Fitting a nanobody to a charged patch on a bacterial oxidoreductase

A protein surface crowded with both kinds of charge is awkward to bind. A side chain that pairs with one neighbor may repel the next, and any charge that gets covered must give up its water. Our target, a bacterial SDR family NAD(P)-dependent oxidoreductase or a portion of one, poses this problem across a patch of helices, strands and loops. Every structure and every change in binding here comes from computation, not experiment.

The target: MRFEGKLALVTGGRSGIGKAVADRLRDEGARVFTAQRGDDLDHESISADLADPDAPAQVVSRVIEAGGRLDVLVNNAGVCGRPASRR

The starting nanobody: QVQLVESGGGLVRTGGSLRLSCAASGSVLSKSIVKWYRQAPGLQREWIATITRRGKVTYASSVEGRFTGSRENEETVYLYLNNLEPEDTAVYYCEVWVKSDFKNYWGQGTQVTVSS

Predicted complex (target, then binder):
């Protein structure tokens, strides 16, 4: 498998483009975490509010605690996240 | 505090079949991605299958086509091992990530021994 033995984090990976990336990484053997507020039925996940400027560092720290490494980071939520006007 | 229990291992001949189970009380398995690993003597632990909460299964290339994973109910996940070879001899483990605890949980393992 291309990513066997690798650990990936995909922000906003529960839906949309992020999910397609997370699914492909998982299907190619990676351990995949996704990070967002909502529940993720297709991947291991960490609950995070990615609008919080401290959240990315906290999520990375938790992934490293869980898996001992981080090899691939896909920052999807910044591209496909909800704009502040939604508040 | 999460306890996973693997079972169903045993001694079989080459070409034989076994069915492994992974059990936990409550809703832990239904709320978690479940993974199967194995570890042969003197080797590193090898990922062999991932079962999503929706029941999609992804396999390592070493076992694809011979092993089948499934979810039976909220408390049990199975791994069906077919066409076993001596190289499949290992302790088999299930593992979950529990989001609320930020922690991985492993079972104690079940031994599969394949004789020639």
């Amino acid at each position: 498998m291309r990513f066997e033995g690798k650990l990936a984090l995909v922000t906003g990976g529960r839906s949309g483009i992020g999910k397609a990336v997370a699914d492909r990484l998982r299907d190619e053997g990676a351990r995949v975490f996704t990070a967002q507020r909502g529940d993720d039925l297709d991947h291991e996940s960490i609950s995070a509010d990615l609008a919080d400027p401290d959240a990315p560092a906290q999520v990375v720290s938790r992934v490293i605690e869980a898996g001992g490494r981080l090899d691939v980071l896909v920052n999807n939520a910044g591209v496909c996240g909800r704009p502040a006007s939604r508040r | 505090q999460v306890q996973l229990v693997e079972s169903g291992g045993g001694l079989v001949r080459t070409g034989g079949s076994l069915r492994l189970s992974c059990a936990a009380s409550g809703s832990v398995l239904s709320k978690s991605i479940v993974k199967w690993y194995r570890q042969a003597p003197g080797l590193q632990r090898e990922w062999i299958a991932t079962i999503t909460r929706r029941g999609k299964v992804t396999y390592a290339s070493s076992v694809e086509g011979r092993f089948t994973g499934s979810r039976e109910n909220e408390e049990t996940v199975y791994l069906y091992l077919n066409n076993l070879e001596p190289e499949d001899t290992a302790v088999y483990y299930c593992e979950v990530w529990v989001k609320s605890d930020f922690k991985n949980y492993w079972g104690q393992g079940t031994q599969v021994t394949v004789s020639s």

Numbering runs sequentially along each chain, with no antibody scheme. Each step mutates the incumbent, the best design so far. Mutated residues always belong to the binder, and the residues they touch belong to the target.

Step 1 changes Trp97 to Lys and Phe102 to Glu, both in CDR3. Trp97 lies against the target's Phe33, Glu44 and Ala66 and hydrogen-bonds to the Ser45 backbone, while Phe102 rests on Arg62. What does this do to the strength of the complex?

Prediction: It weakens it greatly, and no reliable pose emerges. The new charges look complementary to Glu44 and Arg62, but probably cannot replace the lost aromatic surface.

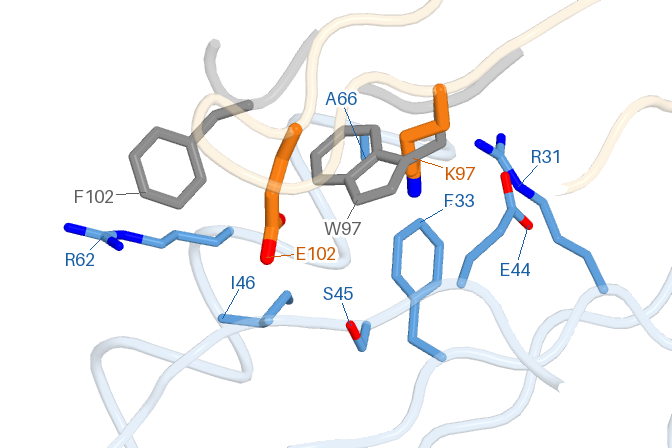
Trp97 to Lys and Phe102 to Glu, overlaid on the earlier pose near Phe33, Glu44 and Arg62, with old side chains gray, new ones orange and target residues blue. These views use one predicted model apiece and draw its polar contacts as dashes; the discussion ignores those that don't recur across predictions.

Step 2 changes Ile33 to Arg and Trp97 to Glu. Ile33, in CDR1, sits against Asp42, His43 and Glu44, and Trp97 shares that glutamate. Should we expect the binder to improve?

Prediction: No, expect a steep decline, with no dependable placement. Charges again replace nonpolar side chains, and Glu97 might repel Glu44.

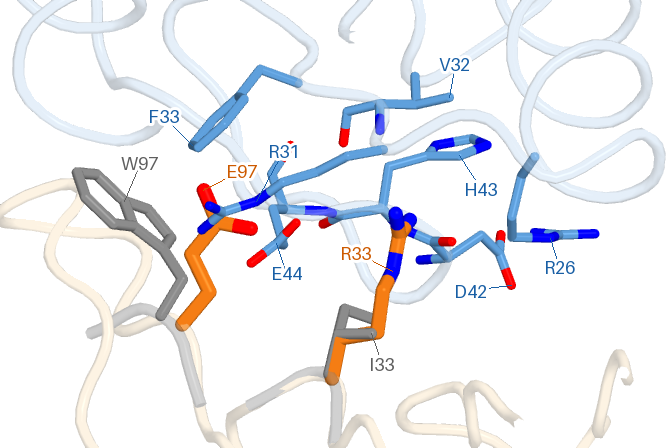
Ile33 to Arg and Trp97 to Glu, overlaid near the target's Phe33, Asp42 and Glu44.

Step 3 changes Ile33 to Pro and Phe102 to Tyr, altering the residues that meet Asp42 through Glu44 and Arg62. Would this mature affinity?

Prediction: No, it erodes affinity badly and leaves the pose uncertain. Proline may distort the backbone, though the tyrosine cannot be cleared of blame.

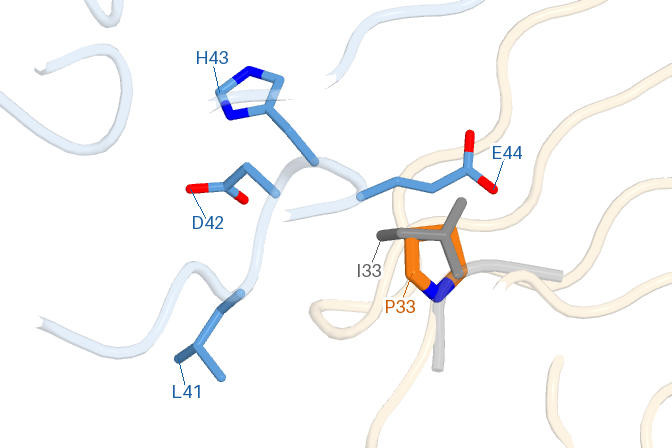
Ile33 to Pro, overlaid beside Asp42, His43 and Glu44.

Step 4 changes Arg53 to Leu, Glu95 to Phe and Trp97 to Phe. Arg53, in CDR2, forms a salt bridge with Asp39 and contacts Leu41. Glu95, in CDR3, pairs with Arg31, next to Trp97's patch around the target's Phe33. Is the variant at least as good as the incumbent?

Prediction: Yes, it surpasses it, and all three mutations carry forward. Leu53 keeps the contact and backbone hydrogen bond with Leu41, Phe97 keeps the packing but not the Ser45 bond, and Phe95 lies against Arg31. A ring may suit that arginine better than a salt bridge does, but this step cannot assign credit.

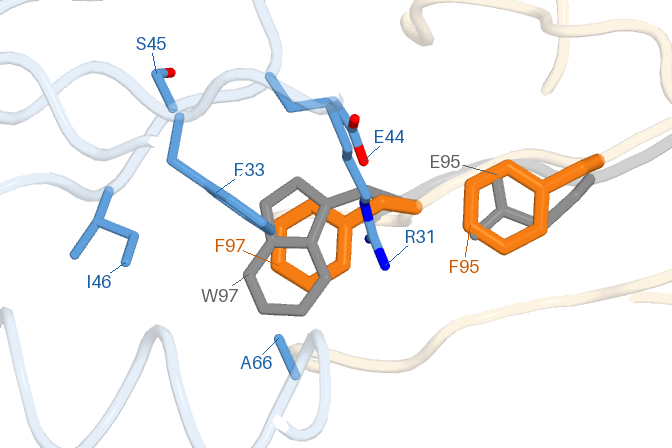
Trp97 to Phe and Glu95 to Phe, with the target's Arg31, Phe33 and Glu44.

Step 5 changes Thr58 to Asn and Phe95 to Tyr. Thr58, in CDR2, now only grazes the helical Arg26 and Asp27, while Phe95 covers Arg31. Should we worry about binding?

Prediction: Yes, it worsens. Asn58 hydrogen-bonds to Arg26 and Tyr95 to Arg31 and Glu44, but the binder's Ile33 comes off Glu44 and its framework Trp47 off Gly29. The new bonds may not repay the lost packing.

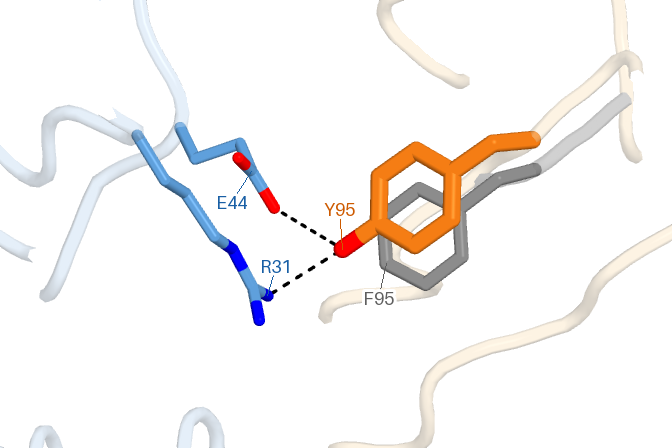
Phe95 to Tyr, beside Arg31 and Glu44.

Step 6 changes Thr52 to Tyr and Thr58 to Asn. Thr52, in CDR2, touches Asp42, and Thr58 brushes Arg26 and Asp27. How does the strength of the complex respond?

Prediction: It drops sharply, without a credible pose. Tyrosine may be too large here, although Asn58 has now featured in two declines.

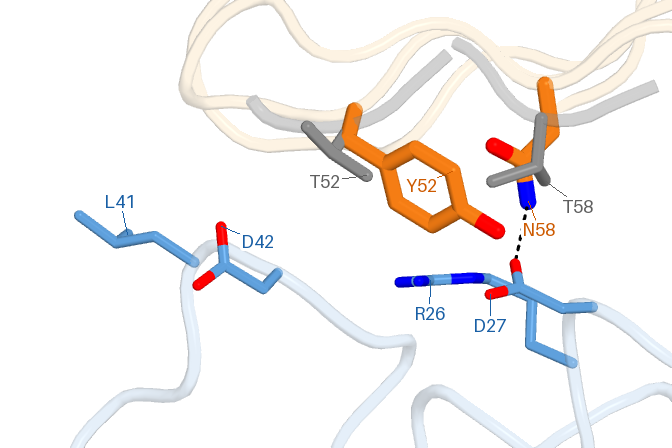
Thr52 to Tyr and Thr58 to Asn, near Arg26, Asp27 and Asp42.

Step 7 changes Phe95 to Glu and Phe97 to Trp, restoring the starting residues. The rings currently cover Arg31 and the target's Phe33, Glu44 and Ala66. Should we expect an improvement?

Prediction: No, expect a large decline. Trp97 regains its Ser45 bond, but Glu95 sits near Glu44 without recovering its salt bridge to Arg31. Repulsion between the glutamates is a likely cost.

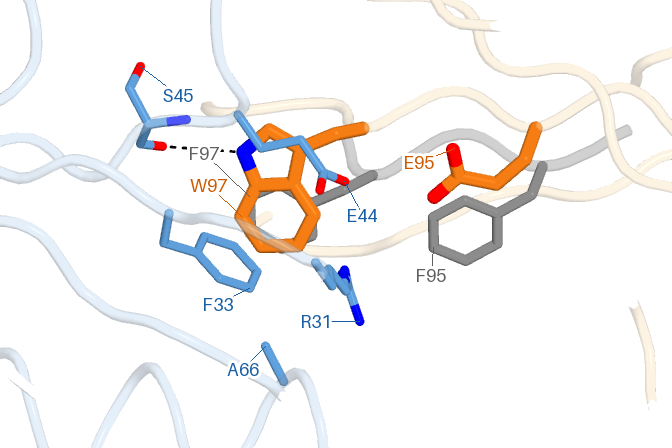
Phe97 to Trp and Phe95 to Glu, with the target's Arg31, Phe33 and Glu44.

Step 8 changes Leu53 to Arg and Phe97 to Trp. Leu53 holds Leu41, and Phe97 meets the target's Phe33, Glu44 and Ala66. Is this an affinity-maturing change?

Prediction: Yes, and both mutations are kept. Arg53 recovers the Asp39 salt bridge, and Trp97 spreads onto Ser45 and Ile46. The new incumbent differs from the start only by Glu95 to Phe, which isolates that mutation as a predicted gain.

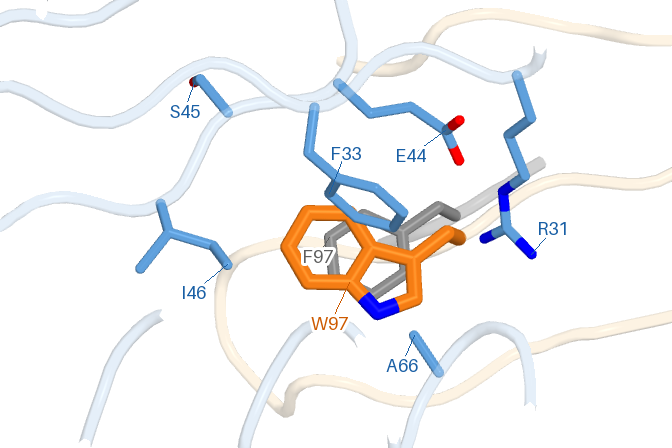
Phe97 to Trp, among the target's Phe33, Glu44, Ser45, Ile46 and Ala66.

Step 9 changes Ile33 to Leu, Trp97 to Phe and Asn104 to Thr. Ile33 spans Asp42 through Glu44, Trp97 covers its broad patch, and Asn104, in CDR3, hydrogen-bonds to Arg31 and the Ala66 backbone. Does the variant meet the incumbent's standard?

Prediction: No, it falls far short. Leu33 retains only His43, Phe97 only the target's Phe33 and Glu44, and Thr104 scarcely reaches its partners. Modest losses probably add up, since Phe97 was workable in step 4.

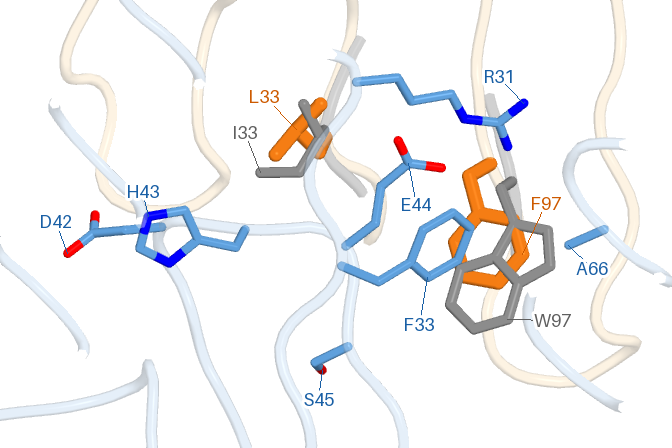
Trp97 to Phe and Ile33 to Leu, near the target's Phe33, His43 and Glu44.

Step 10 changes Phe95 to Glu and Lys99 to Val. Phe95 rests on Arg31, while Lys99, in CDR3, pairs with Asp39, touches Ser45 and hydrogen-bonds to Ser47. Is there cause for concern?

Prediction: Yes, binding is much worse and no pose is trustworthy. Glu95 is already suspect, so this says little about valine.

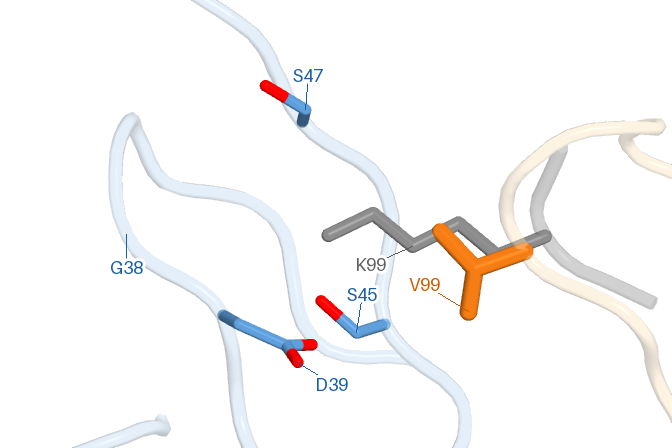
Lys99 to Val, near Asp39, Ser45 and Ser47.

Step 11 changes Thr52 to Ile, Arg54 to Lys and Phe102 to Asp. Thr52 touches Arg26 and Asp42, its CDR2 neighbor Arg54 lies on Leu41 and pairs with Asp42, and Phe102 meets Arg62. What happens to the strength of the complex?

Prediction: It falls a long way, and the pose is unresolved. As in step 1, an acid opposite Arg62 may be a poor substitute for a ring, though any of these mutations could be responsible.

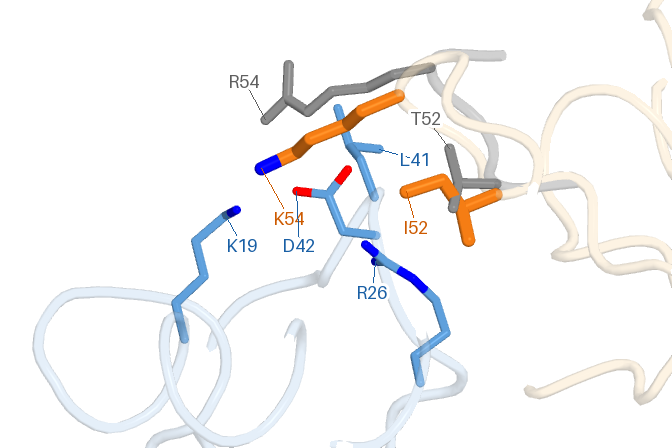
Thr52 to Ile and Arg54 to Lys, overlaid near Arg26, Leu41 and Asp42.

Step 12 changes Lys35 to Phe and Lys99 to Ala. Lys35, in CDR1, pairs with Glu44 but sits close to the positive Arg31, and Lys99 reaches Asp39, Ser45 and Ser47. Should the binder improve?

Prediction: Yes, improvement is expected, and both mutations join the incumbent. Phe35 lies against Arg31 and Glu44, while Ala99 hardly touches Ser45. Trading repulsion for packing at position 35 plausibly outweighs the lost salt bridges, but neither mutation is tested alone.

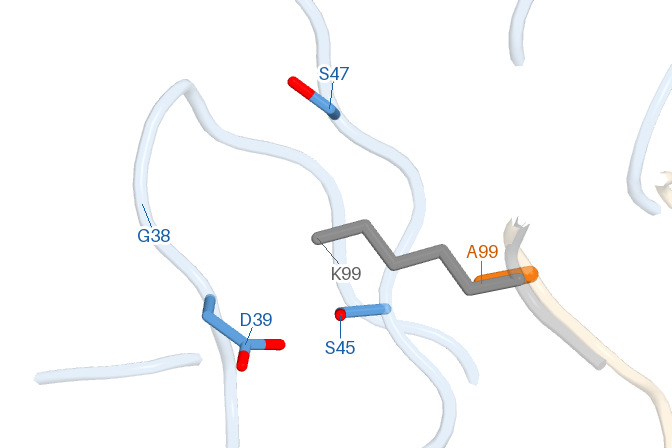
Lys99 to Ala, near Asp39, Ser45 and Ser47.

Step 13 changes Ile33 to Leu and Thr58 to Ser. Ile33 contacts Asp42 through Glu44, and Thr58 now hydrogen-bonds to Asp27. Would this count as affinity maturation?

Prediction: No, affinity stays about flat, so the incumbent stands. Leu33 lets go of Glu44, while Ser58 bonds to both Arg26 and Asp27. These conservative swaps appear tolerable together.

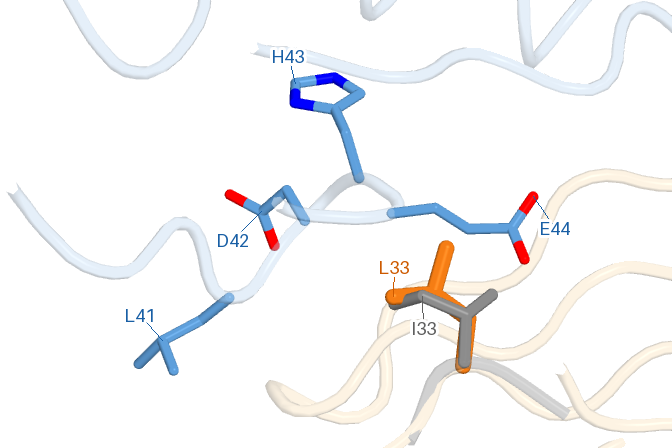
Ile33 to Leu, beside Asp42, His43 and Glu44.

Step 14 changes Arg53 to Met and Phe102 to Tyr. Arg53 grips Asp39 and Leu41, and Phe102 leans on Arg62. Does the variant at least match the incumbent?

Prediction: No, it is far behind, and the binder shifts. Met53 touches Leu41 without the backbone bond or the Asp39 pairing, and Tyr102 only skims Ser47, Ala48 and Arg62. Since Leu53 managed without the salt bridge, the tyrosine or the lost backbone bond may matter more.

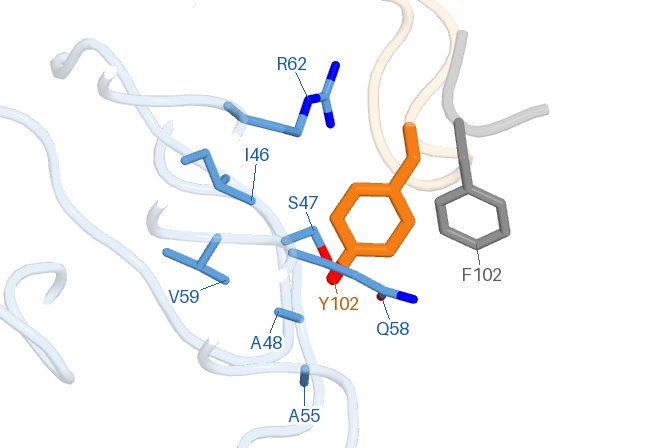
Phe102 to Tyr near Ser47, Ala48 and Arg62, with the old binder laid onto the new pose.

Step 15 changes Lys56 to Glu, Thr58 to Asp and Phe95 to Gln. Lys56, in CDR2, pairs with Asp27 despite lying against Arg26. Thr58 also bonds to Asp27, and Phe95 covers Arg31. Should we worry about binding?

Prediction: Yes, it worsens greatly. Both acids pair with Arg26, but Glu56 approaches Asp42, Asp58 approaches Asp27, and Gln95 nearly loses Arg31. New repulsions and the missing ring probably outweigh the salt bridges.

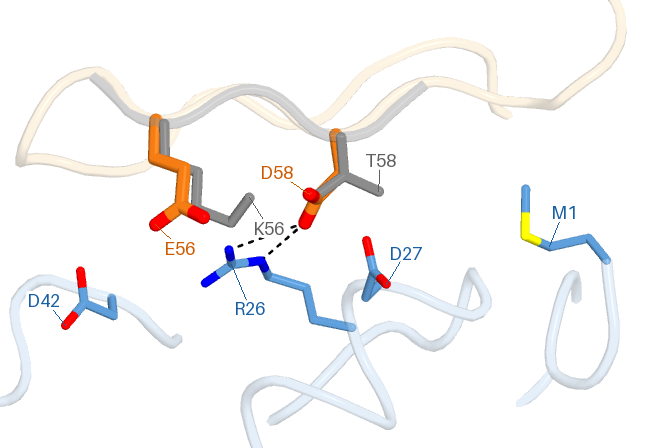
Thr58 to Asp and Lys56 to Glu, near Arg26, Asp27 and Asp42.

Step 16 changes Lys56 to Tyr and Asn104 to Tyr. Lys56 meets Arg26 and Asp27, and Asn104 bonds to the Ala66 backbone. What does this do to the complex?

Prediction: It weakens it severely, leaving no convincing pose. The rings may crowd these polar sites, but there are no contacts to confirm that.

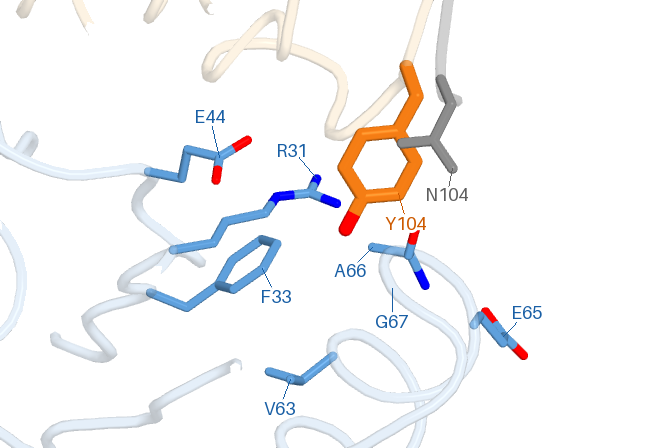
Asn104 to Tyr, overlaid near Arg31, Glu65 and Ala66.

Step 17 changes Phe95 to Ile, Trp97 to Ser and Phe102 to Leu. These CDR3 rings cover Arg31, the patch around the target's Phe33, and Arg62, respectively. Should we expect a better binder?

Prediction: No, expect a much poorer one. Ile95 finds no stable contact, Ser97 keeps only Glu44, and the binder's Phe35 disengages. Leu102 extends to the target's Phe33, Ile46 and Ala66, but apparently cannot make up for the missing rings.

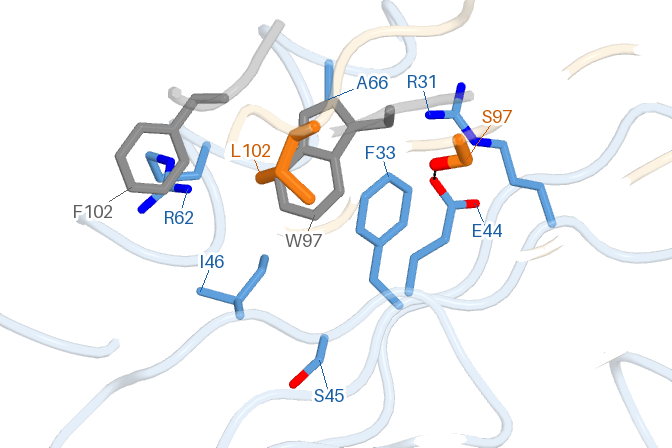
Trp97 to Ser and Phe102 to Leu, among the target's Phe33, Glu44, Ile46 and Arg62.

Step 18 changes Ile33 to Val, Arg53 to Lys and Arg54 to Lys. Together the old residues hold Asp39 and the stretch from Leu41 to Glu44. Does this mature affinity?

Prediction: No, it erodes it heavily, and no pose can be trusted. Charge is preserved, so the loss may reflect valine's shorter reach or the absence of arginine's broad, flat tip.

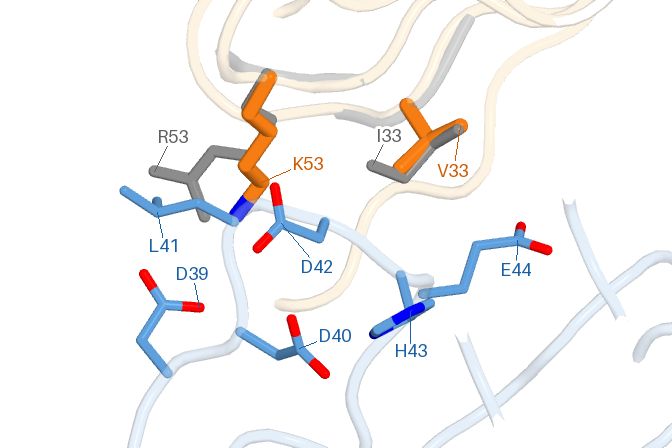
Arg53 to Lys and Ile33 to Val, overlaid near Asp39, Leu41 and His43.

Step 19 changes Phe35 to Lys and Phe95 to Glu. Both rings touch Arg31, and Phe35 also meets Glu44. Is this variant at least the incumbent's equal?

Prediction: No, it falls well short, by a large margin. Lys35 pairs with Glu44 but sits near Arg31, Glu95 sits near Glu44, and Trp97 loses Ser45 and Ile46. Each new charge has a like-charged neighbor, which probably explains much of the decline.

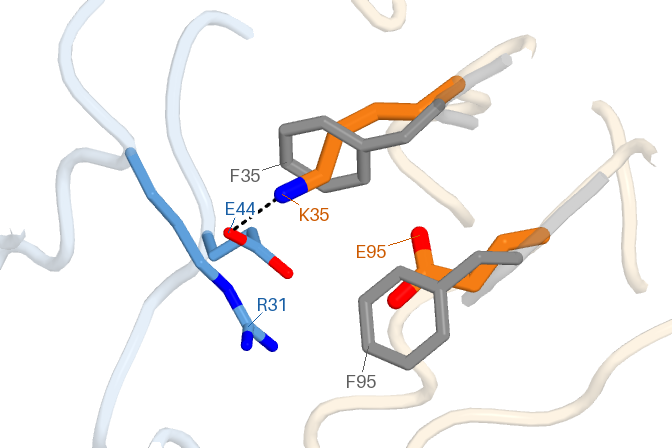
Phe35 to Lys and Phe95 to Glu, beside Arg31 and Glu44.

The best design overall comes from step 12 and carries Lys35 to Phe, Glu95 to Phe and Lys99 to Ala. It is predicted to bind far better than the start, with a confidently modelled interface.

Its sequence: QVQLVESGGGLVRTGGSLRLSCAASGSVLSKSIVFWYRQAPGLQREWIATITRRGKVTYASSVEGRFTGSRENEETVYLYLNNLEPEDTAVYYCFVWVASDFKNYWGQGTQVTVSS

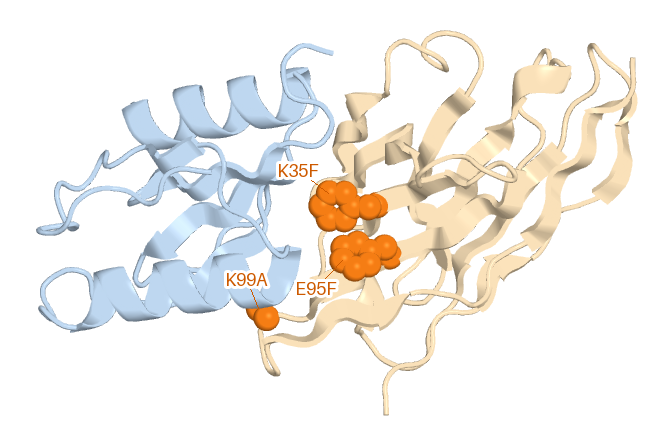
The whole final complex, target pale blue and binder pale orange, with side chains that differ from the start as orange spheres.

For this target, the predictions favor aromatic cover over the strands. That means Phe at binder positions 35 and 95 against Arg31, and Trp97 across the target's Phe33, Glu44, Ser45, Ile46 and Ala66. Phe95 has the clearest support, because most other positions change only in combination. Nearby, the favored design keeps Phe102 on helical Arg62, Asn104 bonded to the Ala66 backbone and framework Trp47 on Met1, Glu4 and Gly29, while position 99 can be small.

Along the target's acidic loop, the predictions favor an aliphatic residue such as Ile at binder position 33, a small Thr52, and Arg53 and Arg54 paired with Asp39 and Asp42. Lys56 and a small hydroxyl side chain at position 58 serve Asp27. They disfavor charges between Arg31 and Glu44, acids facing Arg26, nonaromatic replacements for Trp97, and trading good packing for extra hydrogen bonds.